Scientist: A tryptophan sits on one helix of this site, with tyrosines and arginines nearby. The target is a DUF6877 family protein from Bacillus: DKKSTQGSRKLQKQHLLIFEQNSYLKEKSENMDELNKIAHLLPFEVLTDIKSRLTDWIASGGSWDDPYIKQQFRYAKRVAERMEEMKNDKH

The starting design is an 89-residue minibinder: SKEIYKELFEKTLKQVPGITEEQVEEVIKVAFEQVEKATSVKQVLEIVGNLMKKVFKEQGVDYGSLDEETLAIINSLSTIMVEYFRSLQ

The two are predicted to dock like this:
Amino acid sequence: DKKSTQGSRKLQKQHLLIFEQNSYLKEKSENMDELNKIAHLLPFEVLTDIKSRLTDWIASGGSWDDPYIKQQFRYAKRVAERMEEMKNDKH
Amino acid sequence: SKEIYKELFEKTLKQVPGITEEQVEEVIKVAFEQVEKATSVKQVLEIVGNLMKKVFKEQGVDYGSLDEETLAIINSLSTIMVEYFRSLQ
């Protein structure tokens, strides 16, 4: 019974860890999808820099709903808008 | 060395529109003091962000309306401080 009870707790802990990993990956994929939707409008260097900053924030214990993440998306959107404005000004 | 990071941070910080020399001196002092006590990259990023929010609040500028050039300057400041922080580890 000790082995059965301890084995059950280990299995429950393992399921919780897998659930947490899957939730992390899904949230990351959903938020990266948002950036990828405008990625074609961004210079490669800007896109790469933003992806690195998002990754660093999350890896440091940050959350996708933190103001820092929203700031990076705002930056990306304003760069995209600026790139579109530059095209229109030339024409 | 710390002096190289300070010089680069100061040069970048002076690009912030409307920033005064008094603000530059205060931001440098506080940023380096706090980053030296930080324990994570997230904390370093928060230190820089909070200092810049204070600068713009003192200017009466809406932080949410900052243009892409200013947001890029803030990101550059953050990178410099993360690199400094990592050099201390």

Colleague: Every structure and outcome here is computed from a structural model, so each is plausible but unmeasured.

Scientist: The first step is G64→E, in a binder loop whose backbone hydrogen-bonds to target R78. How does it fare?

Colleague: It comes out ahead in the prediction and becomes the working design, on which we build until something beats it. The backbone bond stays. Glutamate may suit the positive charge around target R74 and R78.

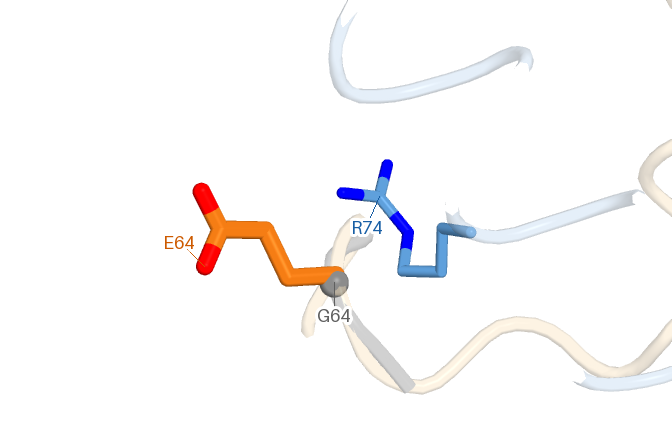
G64→E near target R74, with the old side chain gray, the new one orange and target residues blue. Throughout, dashed lines are the polar contacts of just the one model drawn; the text counts only contacts that most of the models share.

Scientist: Binder V41 only grazes target D56 and S60. What about V41→K?

Colleague: That is computed to be unfavorable. Lysine forms a salt bridge with D56, but binder R86 loses its own, and binder N75 loses a hydrogen bond to target R53. The new pairing may displace better ones.

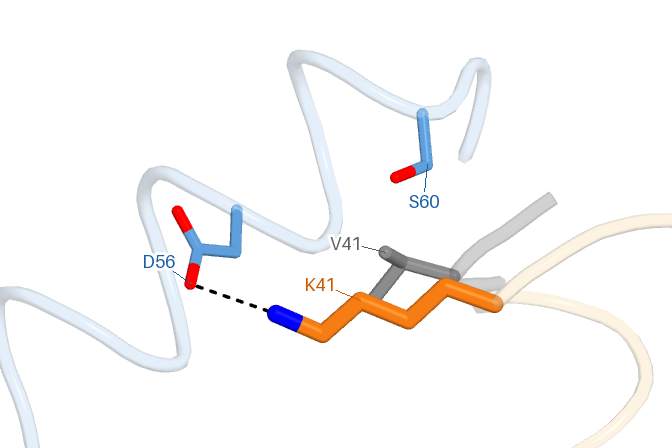
V41→K beside target D56 and S60.

Scientist: And V41→Y with K42→E? Binder K42 lies against target W57, S60, G61 and G62.

Colleague: The pair comes out far behind in the prediction, with no reliable placement on the target. Either added bulk or reversed charge could be responsible.

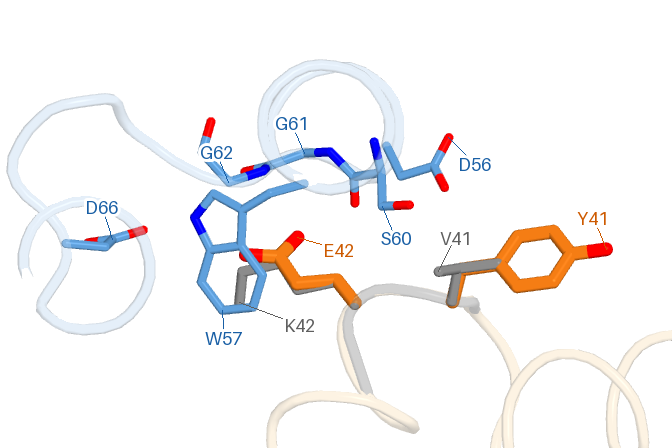
V41→Y and K42→E overlaid on the earlier pose, near target D56, W57 and S60.

Scientist: Next, Y63→N with N75→E. Binder Y63 hydrogen-bonds to target Q71, and binder N75 to target R53 and Q72.

Colleague: These are computed to be strongly unfavorable, and the binding geometry becomes uncertain. Disrupted hydrogen bonding is plausible, though I can't separate the mutations.

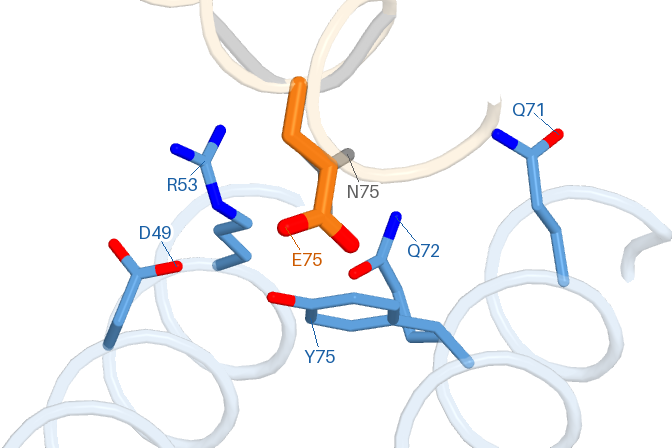
N75→E overlaid on the earlier pose, near target R53, Q72 and Y75.

Scientist: What does S76→K do, where the binder's serine just brushes target R53?

Colleague: It is computed to be favorable and joins the working design. Lysine hardly reaches R53 either, so the contacts don't explain the gain.

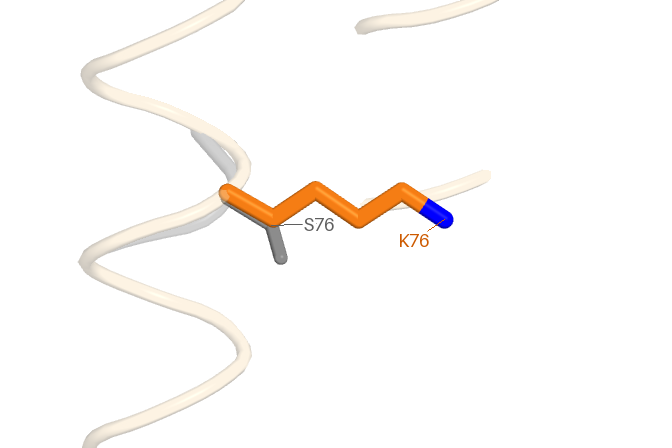
S76→K on the binder.

Scientist: Now V41→L with E68→K. The valine skims target S60, while the glutamate rests against target Y75 and V79 and forms a salt bridge with R82.

Colleague: In the prediction they come out far behind, without a dependable pose. Lysine probably repels R82, although leucine may contribute.

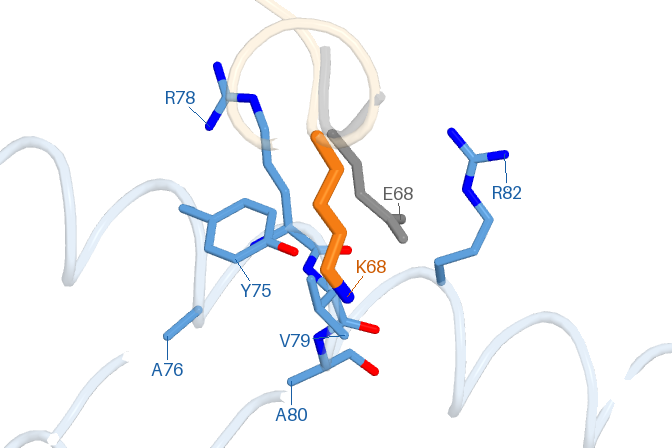
E68→K overlaid on the earlier pose, near target Y75, V79 and R82.

Scientist: How about K42→R alone, at the lysine spanning target W57 and S60 through G62?

Colleague: It is computed to be very unfavorable. Arginine keeps only the W57 contact, though binder S78 gains a hydrogen bond to target R53. The charge is unchanged, so lysine's shape seems to matter.

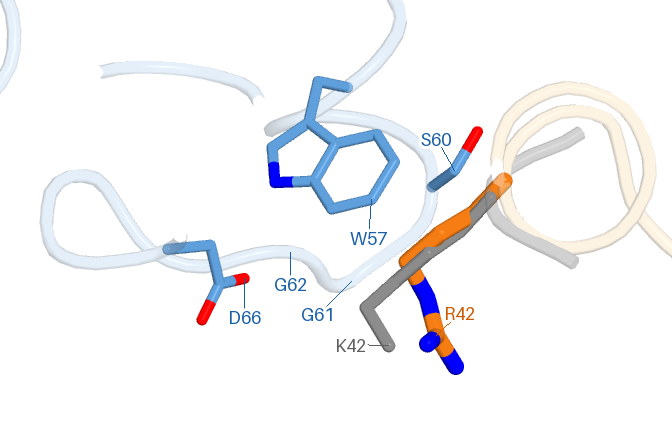
K42→R with target W57, S60, G61 and G62.

Scientist: Take E69→D with R86→Q. Binder E69 has no consistent partner, and R86 pairs with target D56.

Colleague: That step comes out behind in the prediction. The aspartate gains a salt bridge to target R82, while the bridge to D56 disappears. Perhaps the lost one is worth more.

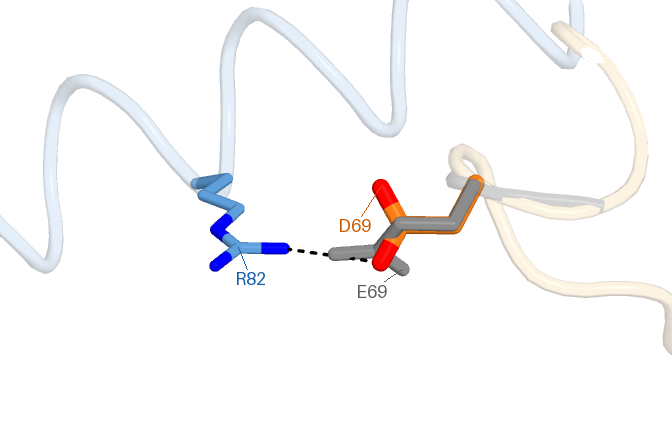
E69→D beside target R82.

Scientist: Binder K42 and E46 both lean on target W57. What happens with K42→D and E46→W?

Colleague: Together they are computed to be highly unfavorable, and no trustworthy arrangement emerges. Aspartate may be too short to replace lysine's packing, or tryptophan may crowd W57.

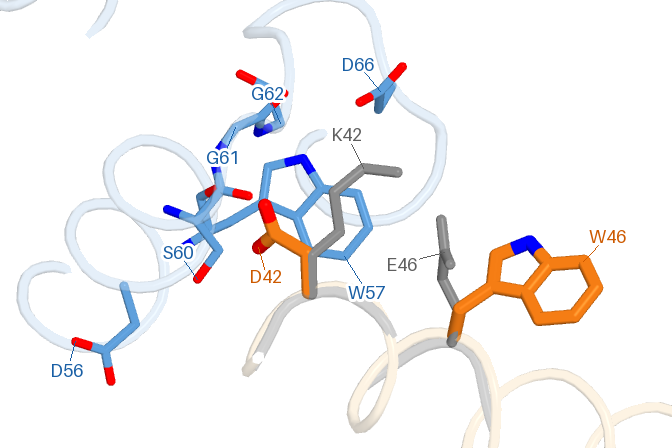
K42→D and E46→W overlaid on the earlier pose, near target W57 and S60.

Scientist: And L71→D, where the binder's leucine sits against target Q71 and Y75?

Colleague: It comes out far behind in the prediction. Aspartate adds a hydrogen bond to Q71 and salt bridges to target R74 and R78, but binder E64's backbone bond shifts from R78 to R74, and binder Y63 loses its packing against Q71. Stripping water from a charge in a leucine's place probably costs more than the bridges repay.

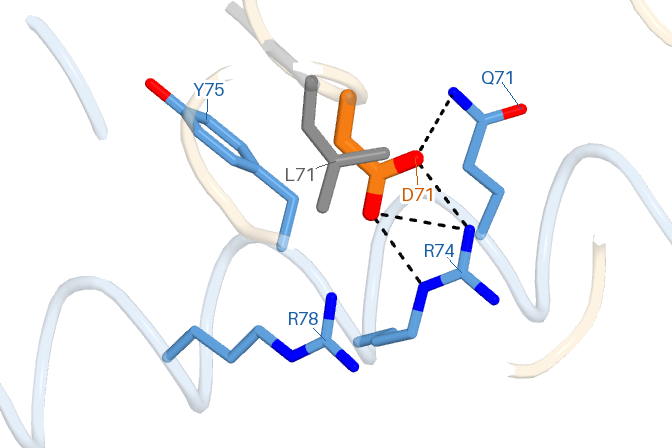
L71→D among target Q71, R74, Y75 and R78.

Scientist: What of E69→Q with N75→T? Of these, only the asparagine has steady partners, target R53 and Q72.

Colleague: The combination is computed to be markedly unfavorable, leaving the binder's position unresolved. Branched threonine may miss asparagine's hydrogen bonds, but its effect isn't isolated.

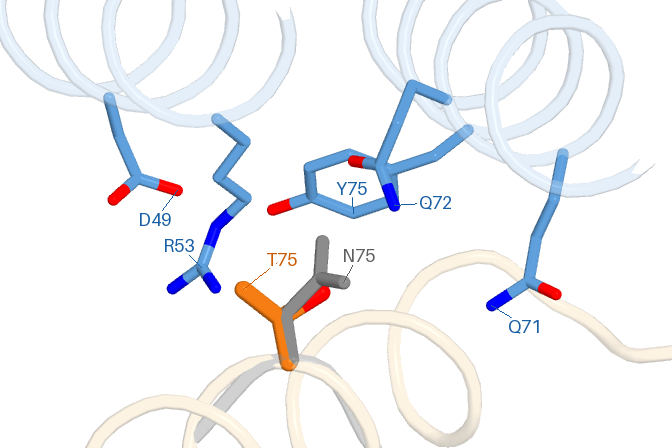
N75→T overlaid on the earlier pose, near target R53 and Q72.

Scientist: In the binder loop, S65 lightly touches target R78. Does S65→W matter?

Colleague: Tryptophan comes out behind in the prediction. Its contact with R78 is just as marginal, so the interface offers no clear reason.

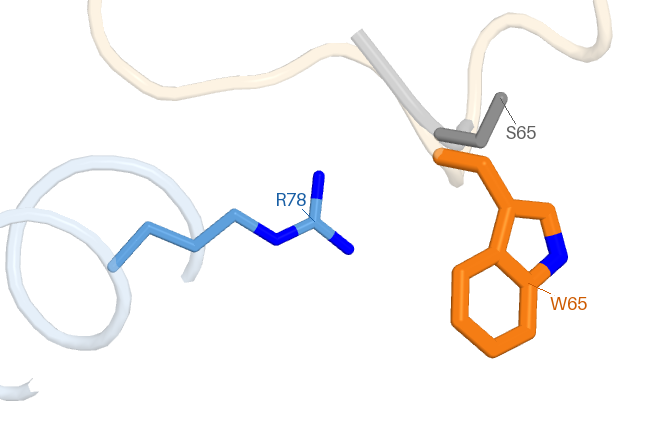
S65→W beside target R78.

Scientist: Consider L45→K with E46→A. Both binder residues meet target W57, and L45 also meets target Y68.

Colleague: They are computed to be unfavorable by a wide margin, with no convincing docked structure. Charging one side chain and shortening the other likely spoils the cover over those rings.

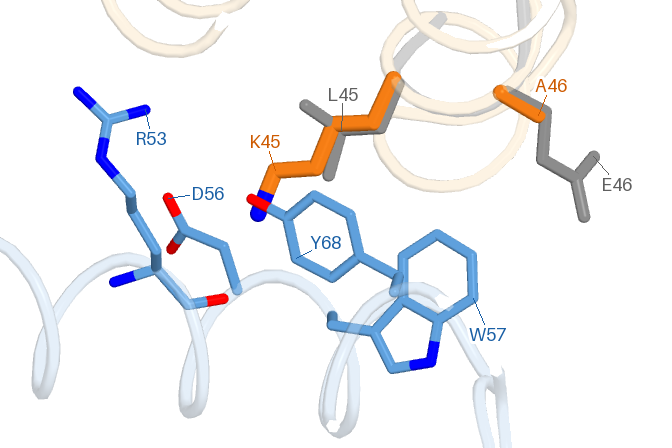
L45→K and E46→A overlaid on the earlier pose, near target W57 and Y68.

Scientist: Then Y63→W with S78→T? The tyrosine packs against and hydrogen-bonds to target Q71, and the serine scarcely reaches target R53.

Colleague: This pair comes out ahead in the prediction, and both enter the working design. Tryptophan keeps the packing without the hydrogen bond, threonine hydrogen-bonds to R53, and binder K42 adds a backbone hydrogen bond with target S60. The broader ring or the new bonds could help, so neither mutation gets sole credit.

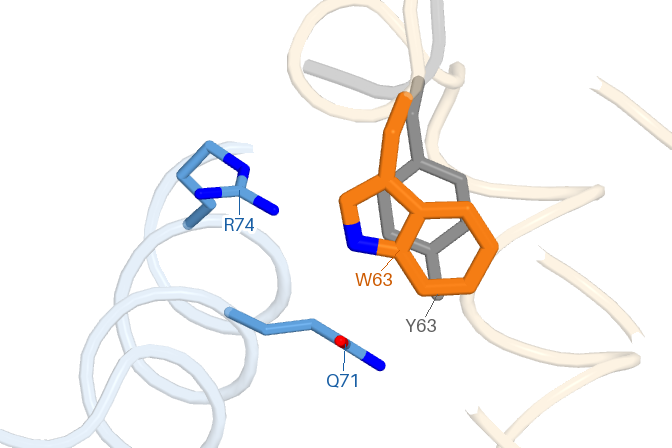
Y63→W beside target Q71 and R74.

Scientist: Binder L66 makes a backbone hydrogen bond to target R78. What follows from L66→Q?

Colleague: It is computed to be sharply unfavorable. The bond survives, but binder E68 stops packing against R78. Leucine's hydrophobic side chain may hold the loop in shape.

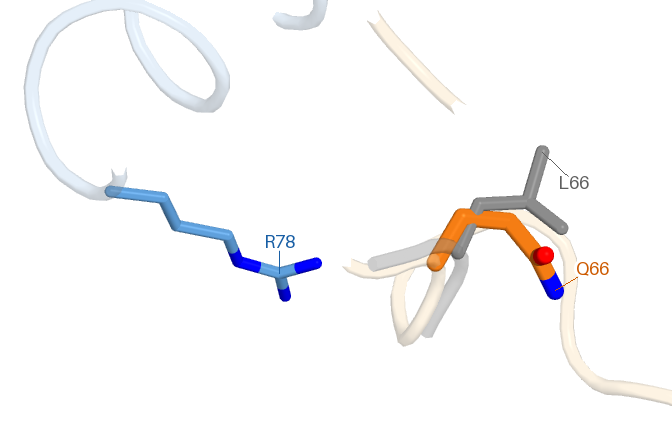
L66→Q beside target R78.

Scientist: And K42→Y, given that lysine's packing along target W57 through G62 and its bond to S60?

Colleague: The prediction puts it far behind, with no settled pose. A rigid ring probably can't follow the path of the slender lysine.

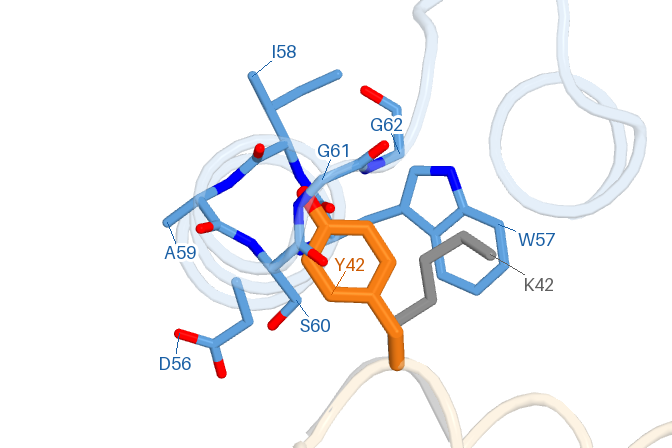
K42→Y overlaid on the earlier pose, near target W57, S60, G61 and G62.

Scientist: Binder T79 hydrogen-bonds to target R53. How does T79→S compare?

Colleague: It comes out about level in the prediction, and the working design keeps threonine. Serine preserves the bond, suggesting that the hydroxyl is what counts. Binder E64 also gains a salt bridge to target R74.

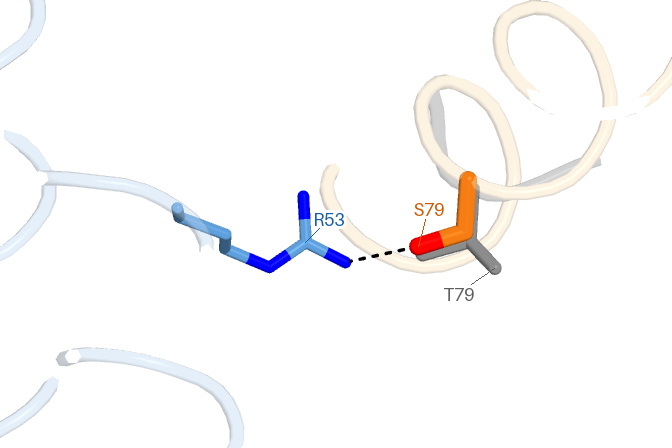
T79→S beside target R53.

Scientist: What about D67→M, at a binder loop residue in glancing contact with target R78?

Colleague: That mutation is computed to be heavily unfavorable. Methionine touches R78 just as faintly, and binder E64 again bridges to target R74, so the contacts leave the drop unexplained.

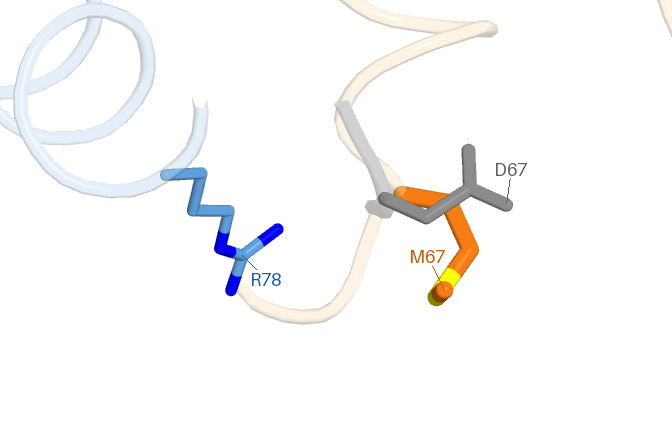
D67→M beside target R78.

Scientist: And L66→D with R86→H, at the backbone bond to target R78 and the salt bridge to target D56?

Colleague: They come out behind in the prediction. Aspartate keeps the backbone bond and bridges to target R74 and R78, while binder E64, S65 and L71 gain contacts with R74. However, histidine loses D56, and binder K42 loses its bond to target S60. Those losses, or the missing leucine, may outweigh the gains.

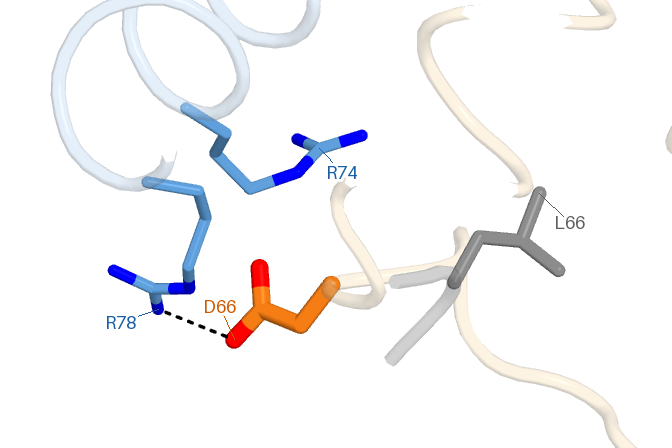
L66→D with target R74 and R78.

Scientist: Which design ranks best overall?

Colleague: The one carrying G64→E, S76→K, Y63→W and S78→T. It comes out far ahead of the start in the prediction, with a confidently modelled interface: SKEIYKELFEKTLKQVPGITEEQVEEVIKVAFEQVEKATSVKQVLEIVGNLMKKVFKEQGVDWESLDEETLAIINKLTTIMVEYFRSLQ

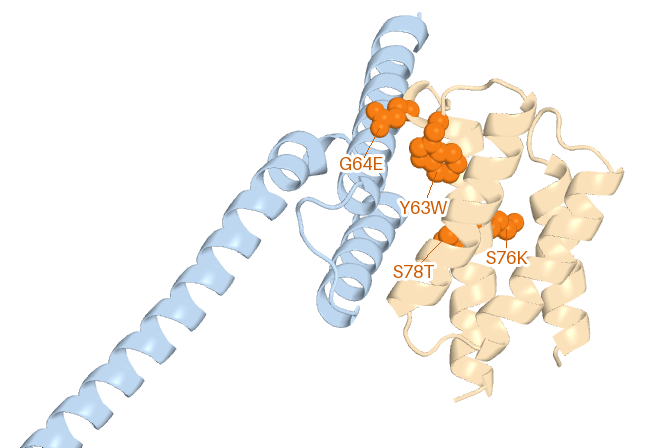
The final complex, with the target pale blue, the binder pale orange and side chains that differ from the start as orange spheres.

Scientist: So what does this target want from a binder?

Colleague: Around target W57, the predictions favor binder K42, L45 and E46, and even arginine is a poor substitute for that lysine. Against target Y75 they favor nonpolar L71, alongside small A72 and acidic E68, which also pairs with target R82. The binder's polar N75 and hydroxyls at 78 and 79 serve target R53, while binder R86 reaches target D56. In the binder loop they favor an aromatic at 63, glutamate at 64 and leucine at 66. Lysine at 76 and keeping S65 and D67 are favored too, for unclear reasons.

Several of these preferences rest on paired mutations or contacts alone. The predictions argue most clearly against replacing binder K42, making either leucine at 66 or 71 polar, and trading existing contacts for extra salt bridges.